Designing a minibinder for a Moritella Lon N-terminal domain

The starting design is a helical minibinder of 92 residues, set against a Lon N-terminal domain-containing protein from Moritella. Every structure and every effect on binding described here is computed, not measured.

Target: MQSTQLALFPLPSHILPNGRLPLRIIEERYIRMIKDSAKTMTGFGIVMIDSKQTGPFGRISPIGTHVKIVDFYPLDDGFLGIVVEGVDRFIIDDITVEDDGLKIAEIHHISNWPDQNITEQDRYLTDKLTDIFNQHPDLDELYCSKEMNNASWISQRWLELLPIPVERKQILLQQANCTHTLQVLKELMPI

Starting design: MEDEEEKVKKILKSKVKFKIKRIKKLVKKLGKKDKKASDKLKKLIDLGNDIMNAKNIKDLEKGYEKFLKAYIDFYKYLLQDDELWSLFRKNR

A model of the two together, with the target as the first chain:
């Protein structure tokens, strides 16, 4: 049964389904969120902050990613390190704020983009992404396996890396498949 | 192909070794205070040793899956116990 409520972790960066992101958990409200997430096995939501715009939820963008914890790592400064993996996207319907400032959202889930083989015309996007992984071992090692023939996987990894405006990412993330995202990627990275 | 398998083996073993070094520090402080934590830590060390001794990539990947599940289970237990959690945060 999918949850209709998620605690929110707002970030200037973001994560998408099947993506992985290391996080530093500093504030006690978010340590509480992690404890509750582990107890209930519901995960939590990562949402993009749009510092330049305000919408119905302030600086929090309406589409986020439901995540699960896939690893813990020690930090030298005494903070909790975790790695999260995106499960699916959601749309925020409403937000309440608890006494310690933790935001709880009522949400509904969005179906993940279907798997889609990357075409020969688009294979250069895979090649360029491979080069990035080769140049950044810490990013490369986040993934036990990579779906380098899956256009939905590839395009989402690119969306995570590229400095596309939050509003534009939100429009792309509303779509049912990766088609428009591939078009945007080809505009930004022409052959 | 075998070069990529050896690369994967080295990475996975390194991740396990790193985690085990940190966990061993907690064995001495937790073993007498919390039986369940002690049991979970001993299981992790045993699973880690199995990974370090794996002869092929298939056994190593299976062992790593078991280790990671047990590792997450240990952290879930740690997070629910304020005393253990405080110790882990201070002694990293």
């Amino acid at each position: 049964m999918q949850s209709t409520q998620l605690a929110l972790f707002p970030l200037p960066s973001h994560i998408l389904p099947n993506g992985r992101l290391p996080l530093r958990i500093i504030e006690e409200r978010y340590i509480r969120m992690i404890k509750d997430s582990a107890k209930t096995m519901t995960g939590f939501g990562i949402v993009m902050i749009d510092s330049k715009q305000t919408g119905p939820f302030g600086r929090i963008s309406p589409i986020g990613t439901h995540v699960k914890i896939v690893d813990f790592y020690p930090l030298d400064d005494g903070f909790l390190g975790i790695v999260v993996e995106g499960v699916d996207r959601f749309i925020i319907d409403d937000i309440t704020v608890e006494d310690d400032g933790l935001k709880i959202a009522e949400i509904h889930h969005i179906s993940n983009w279907p798997d889609q083989n990357i075409t020969e015309q688009d294979r250069y996007l895979t090649d360029k992404l491979t080069d990035i992984f080769n140049q950044h071992p810490d990013l490369d090692e986040l993934y036990c396996s990579k779906e380098m023939n899956n256009a939905s996987w590839i395009s989402q990894r690119w969306l995570e890396l590229l400095p596309i405006p939050v509003e534009r990412k939100q429009i792309l993330l509303q779509q049912a498949n990766c088609t428009h995202t591939l078009q945007v990627l080809k505009e930004l990275m022409p052959i | 192909m075998e070069d990529e398998e050896e690369k994967v083996k080295k990475i996975l073993k390194s991740k396990v070794k790193f985690k085990i070094k940190r966990i061993k520090k907690l064995v001495k402080k937790l073993g007498k205070k919390d039986k369940k934590a002690s049991d979970k830590l001993k299981k992790l060390i045993d699973l880690g040793n199995d990974i370090m001794n794996a002869k092929n990539i298939k056994d190593l990947e299976k062992g790593y899956e078991k280790f990671l599940k047990a590792y997450i289970d240990f952290y879930k237990y740690l997070l629910q116990d304020d005393e253990l959690w405080s110790l882990f945060r201070k002694n990293r």

The binder's helix 3 lies across a target strand, with Y71, I72 and Y75 gathered around the target's F72. Nearby, the binder's K76, L79, D82, W85 and R89 meet the target helix running from E28 to K39. On helix 1, K15 hydrogen-bonds to the backbone of the target's E141, and K19 forms a salt bridge with the target's D71. Each step edits the running best and is compared with it.

1. What does Y75W do in the binder's helix 3? Result: The modelled interface improves. Tyrosine rests against the target's F72, whereas tryptophan also reaches the target's Y73, P74 and L80. The broader ring probably covers this largely nonpolar patch more fully, outweighing the loss of binder D82's salt bridge to target K35 and binder W85's contact with target L80. The edit is carried forward.

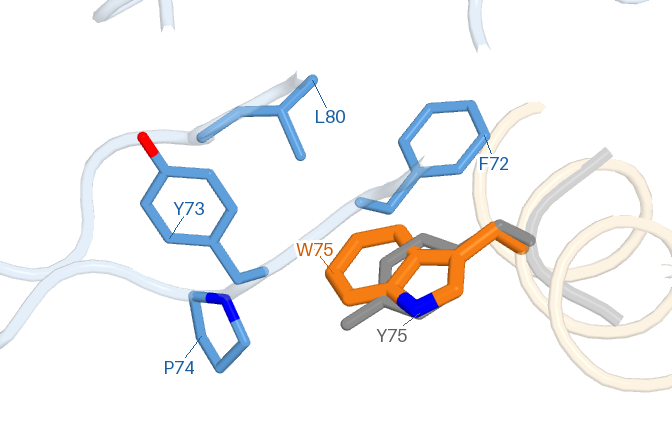
Y75W beside the target's F72, Y73, P74 and L80, with the old side chain in gray, the new one in orange and target residues in blue. Dashes in these pictures mark polar contacts in a single prediction; the text counts only contacts that most of the models share.

2. How does the pair L68I/K76I fare in the same helix? Result: Predicted binding is weaker. Binder residue 68 still grazes the target's V70 but no longer D71, and residue 76 stays against the target's A38. Elsewhere, the binder's L79 loses target K35, while its L12 gains target C144 and its R22 bonds to target D71 and the backbone of F72. Isoleucine suits helices less well than either original residue, which may matter, but the effects of the two edits cannot be separated. Neither is kept.

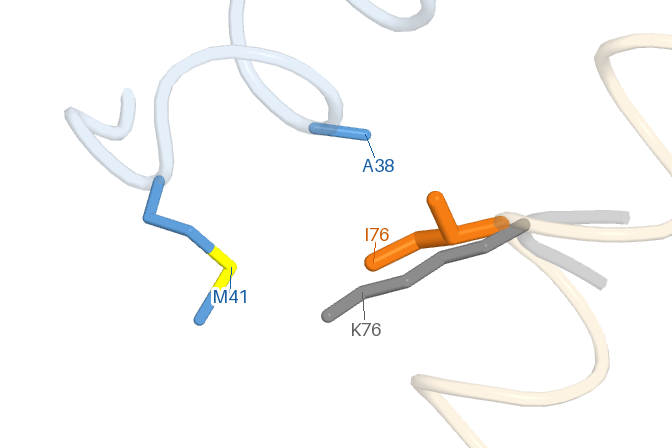
K76I with the target's A38 and M41.

3. What happens with L68F on its own? Result: The design is predicted to bind worse. Leucine only skims the target's V70 and D71, while phenylalanine sits firmly on V70. The binder's K15 also gains target C144, and R22 makes the same new bonds as in step 2. These added contacts do not explain the decline, and leucine stays.

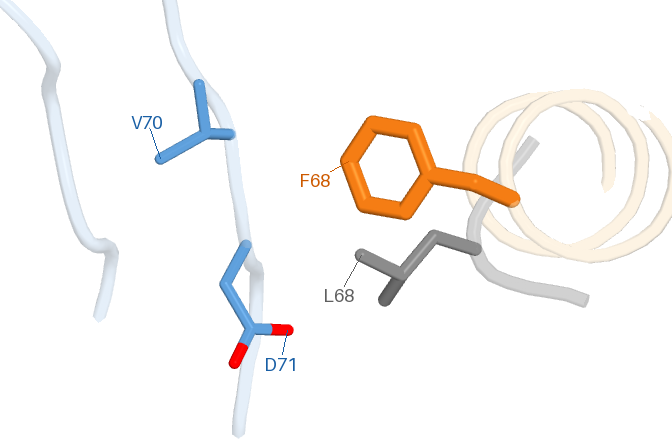
L68F with the target's V70 and D71.

4. Does N91H, in the binder's helix 4, make a difference? Result: Predicted binding is essentially unchanged. Asparagine has no lasting contact with the target, and histidine just brushes the target's G78. The position seems too peripheral for this swap to matter, so the running best stands.

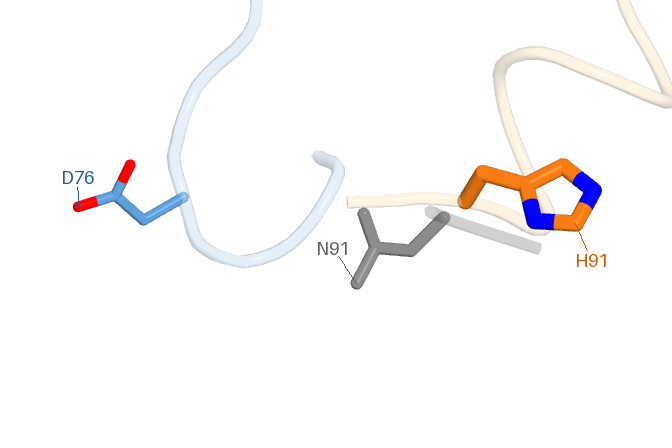
N91H with the target's D76.

5. What follows from K7E/Q80R, in helices 1 and 3? Result: The modelled interface deteriorates sharply. The binder's K7 has no regular partner beforehand, while its Q80 hydrogen-bonds to the backbone of the target's K35. Afterwards the binder cannot be placed with confidence. Arginine would bring positive charge close to the target's K35 and K39, a plausible cost, though K7E may contribute too. Both edits are dropped.

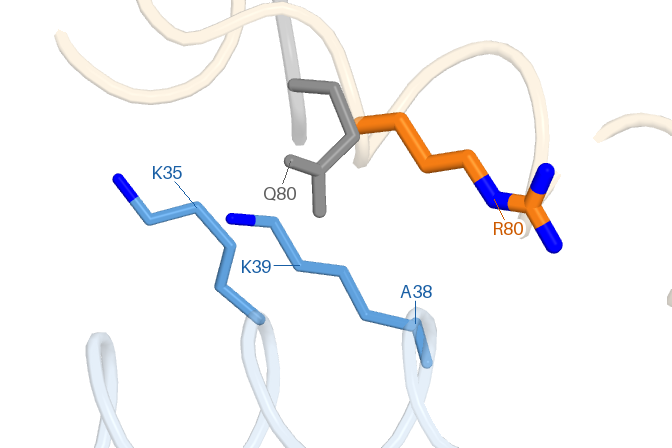
Q80R with the target's K35, A38 and K39.

6. How does the design respond to K19I in helix 1? Result: Predicted binding is much weaker. The binder's lysine pairs with the target's D71, and isoleucine has no charge to offer that acid. No reliable binding pose emerges, suggesting that the salt bridge helps hold helix 1 in place. Lysine is retained.

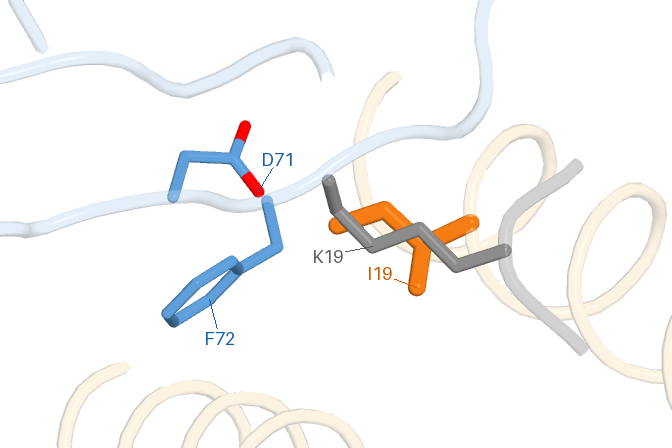
K19I with the target's D71 and F72.

7. And what of K19D/K76R? Result: This variant is predicted to bind far worse. It replaces the binder lysines that meet the target's D71 and A38, and its position on the target becomes uncertain. Aspartate at 19 would turn attraction to D71 into repulsion, which fits step 6, although the share due to K76R is unknown. The pair is set aside.

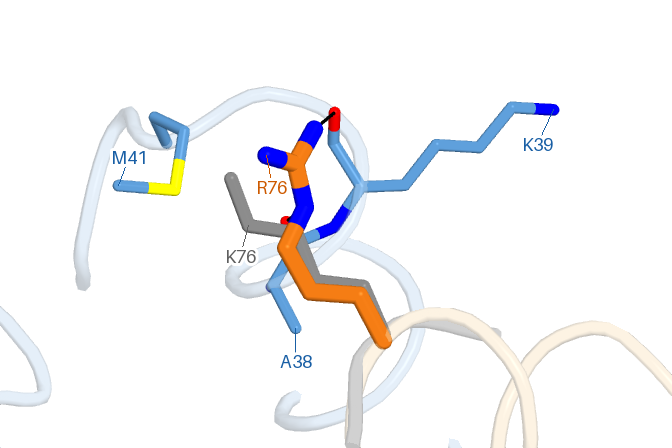
K76R with the target's A38, K39 and M41.

8. What is the effect of F88N in helix 4? Result: Predicted binding is reduced. The binder's phenylalanine lies against the target's P74, F79 and L80, whereas the asparagine variant has no dependable pose. A small polar side chain probably leaves this hydrophobic surface poorly covered. F88 stays.

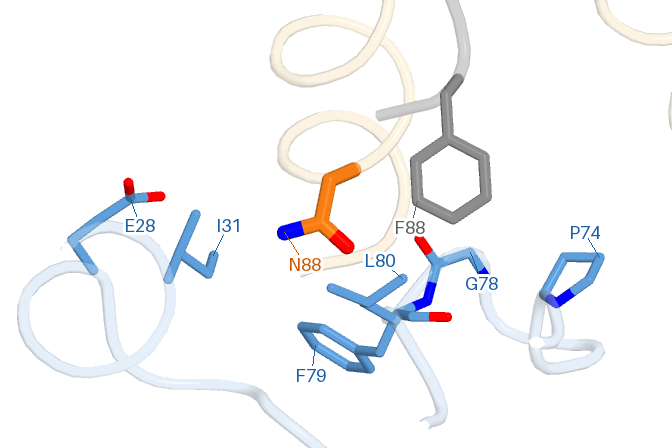
F88N, with the variant laid onto the earlier design's pose, near the target's P74, G78, F79 and L80.

9. How does I11E play out in helix 1? Result: The modelled interface deteriorates. The binder's isoleucine makes only light contact with the target's E141, yet with glutamate there the arrangement of the complex is uncertain. Placing one acid beside another is a likely cause. The edit is discarded.

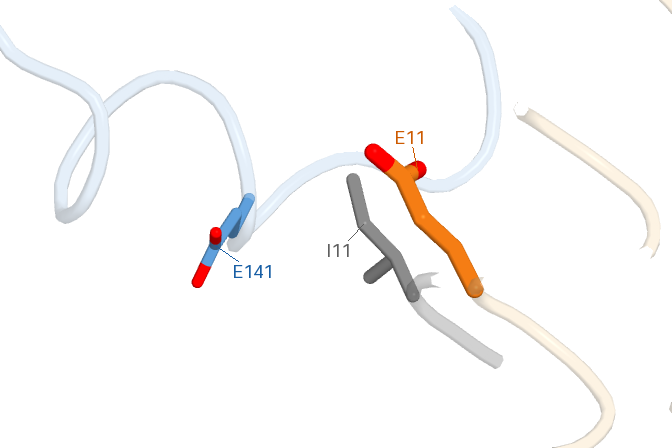
I11E with the target's E141.

10. What comes of F18R, further along that helix? Result: Predicted binding is stronger. Neither side chain contacts the target consistently at this step. The visible change is at the binder's R22, which gains a salt bridge to the target's D71, a hydrogen bond to the backbone of F72 and packing against Y73. Similar bonds appear in the weaker variants of steps 2 and 3, so they are an incomplete explanation. Arginine may also suit an exposed site facing an acidic region better than phenylalanine does. F18R joins Y75W in the running best.

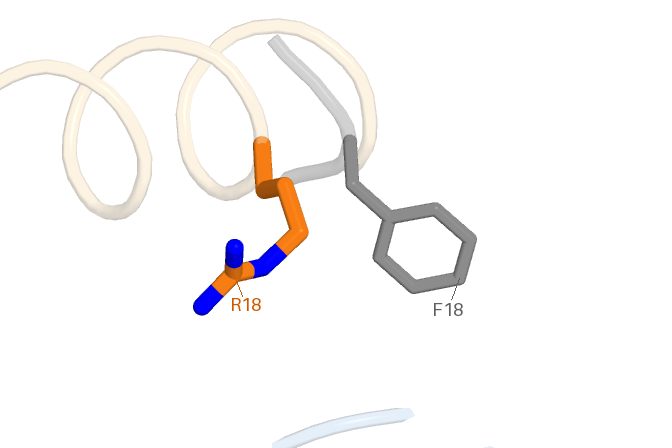
F18R, with no target residue close enough to be drawn.

11. Where does I72A/L79E, in helix 3, lead? Result: Predicted binding is greatly reduced. Both original binder residues press on the target's F72, and L79 also meets the target's K35. The variant yields no trustworthy pose. Shrinking one side chain and charging the other probably strips nonpolar cover from the F72 ring, though neither edit is tested alone. Both are left behind.

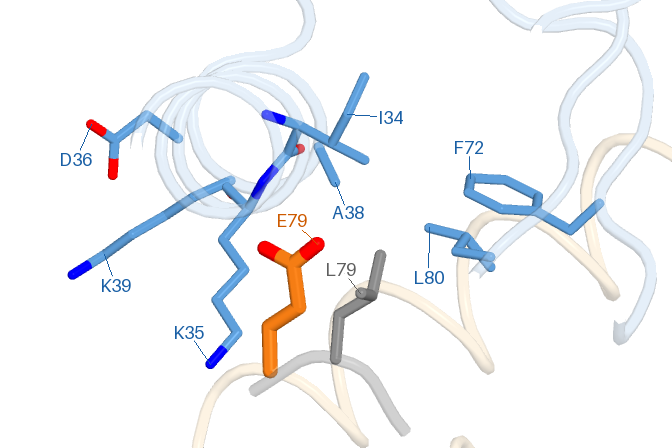
L79E, with the variant laid onto the earlier design's pose, near the target's I34, K35, A38, F72 and L80.

12. What does Y64W bring to helix 3? Result: The design is predicted to bind worse. Tryptophan, like tyrosine, only grazes the target's C144, while the binder's R22 loses its bonds to target D71 and the F72 backbone. The extra bulk adds no evident packing and may shift the helices. Tyrosine remains.

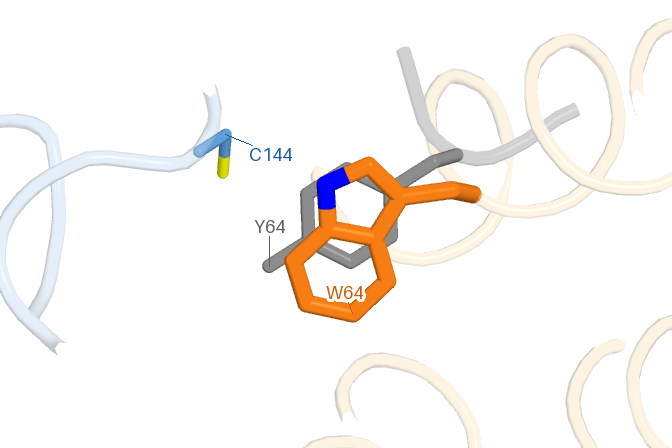
Y64W with the target's C144.

13. How does F88L compare with the running best? Result: Predicted binding is weaker. The binder's phenylalanine covers the target's P74 and L80, but leucine meets G78 instead. The binder's R22 also loses its bonds to target D71 and F72, and its W75 loses target Y73. Together with step 8, this suggests that the site needs the size and flat face of a ring as well as nonpolar character. F88 is kept.

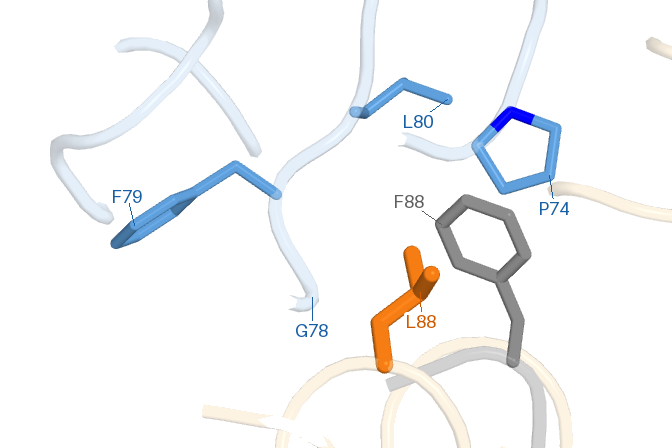
F88L with the target's P74, G78, F79 and L80.

14. What happens with Q80L in helix 3? Result: Predicted binding is improved. The binder gives up glutamine's hydrogen bond to the backbone of target K35, and leucine settles against the target's K35 and K39. Lysines have long hydrocarbon stems, which leucine can probably cover without adding the like charge that arginine brings in step 5. Q80L is carried forward.

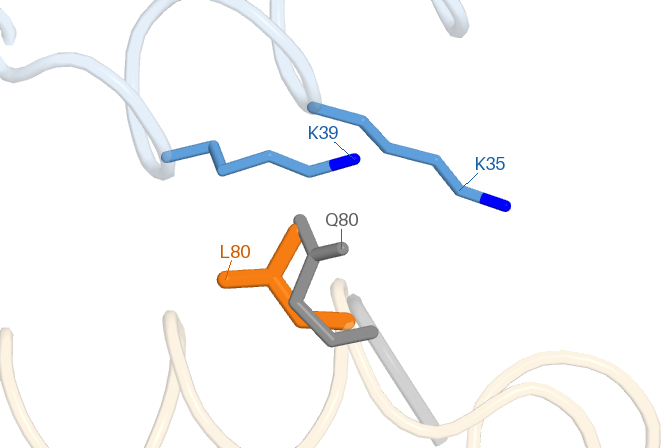
Q80L with the target's K35 and K39.

15. What about Y71H/R92Y, in helix 3 and at the binder's C-terminus? Result: The modelled interface improves. At binder position 71, tyrosine's hydrogen bond to the backbone of target F72 gives way to a light touch of histidine on D71 and F72. At 92, an arginine with no settled partner becomes a tyrosine lying on the target's P74 and L75. This new packing may outweigh the lost bond, but the gain can be assigned only to the pair. Both edits are kept.

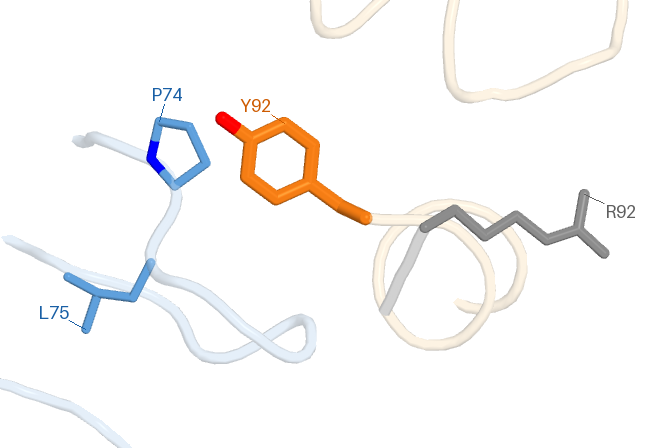
R92Y, with the old binder laid onto the new pose, beside the target's P74 and L75.

16. What does L79Q do in helix 3? Result: Predicted binding is far weaker. The binder's leucine rests on the target's F72, and with glutamine in its place no convincing pose is found. As with glutamate in step 11, a polar group seems poorly suited to sitting against this ring, and here the position is tested alone. Leucine stays.

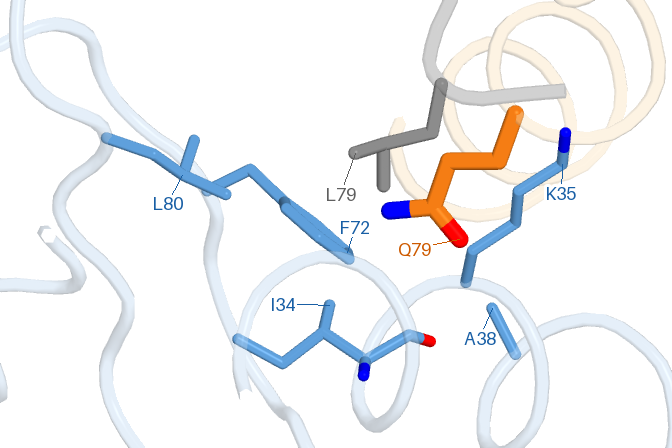
L79Q with the target's I34, K35, A38, F72 and L80.

The best design overall comes from step 15 and carries F18R/Y71H/Y75W/Q80L/R92Y. It is predicted to bind far better than the start, with a confidently modelled interface in which the binder's R18 now forms a salt bridge with the target's E141.

Final design: MEDEEEKVKKILKSKVKRKIKRIKKLVKKLGKKDKKASDKLKKLIDLGNDIMNAKNIKDLEKGYEKFLKAHIDFWKYLLLDDELWSLFRKNY

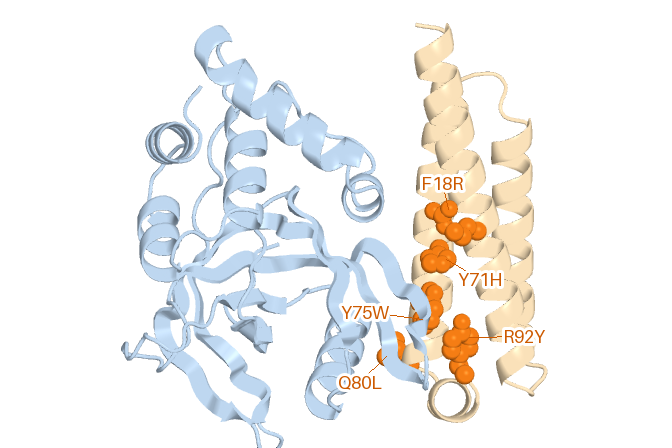
The whole final complex, with the target in pale blue, the binder in pale orange and side chains that differ from the start as orange spheres.

What does this target want from a binder? The predictions favor broad nonpolar cover of the target's F72, P74 and L80, supplied by tryptophan at binder position 75, leucine at 79 and phenylalanine at 88, with the binder's I72 and W85 alongside. They also favor leucine at binder position 80 against the target's K35 and K39. Tyrosine at 92 extends the cover to target L75, though it is tested only together with histidine at 71.

Around this core, the favored design sets positive charges opposite the target's acids: binder K19 with D71, R18 with E141 and, though never varied, R89 with E28. The predictions argue against replacing K19 with a nonpolar or acidic residue, putting an acid at binder position 11, making 79 polar, shrinking 88, or adding bulk at 64 or 68.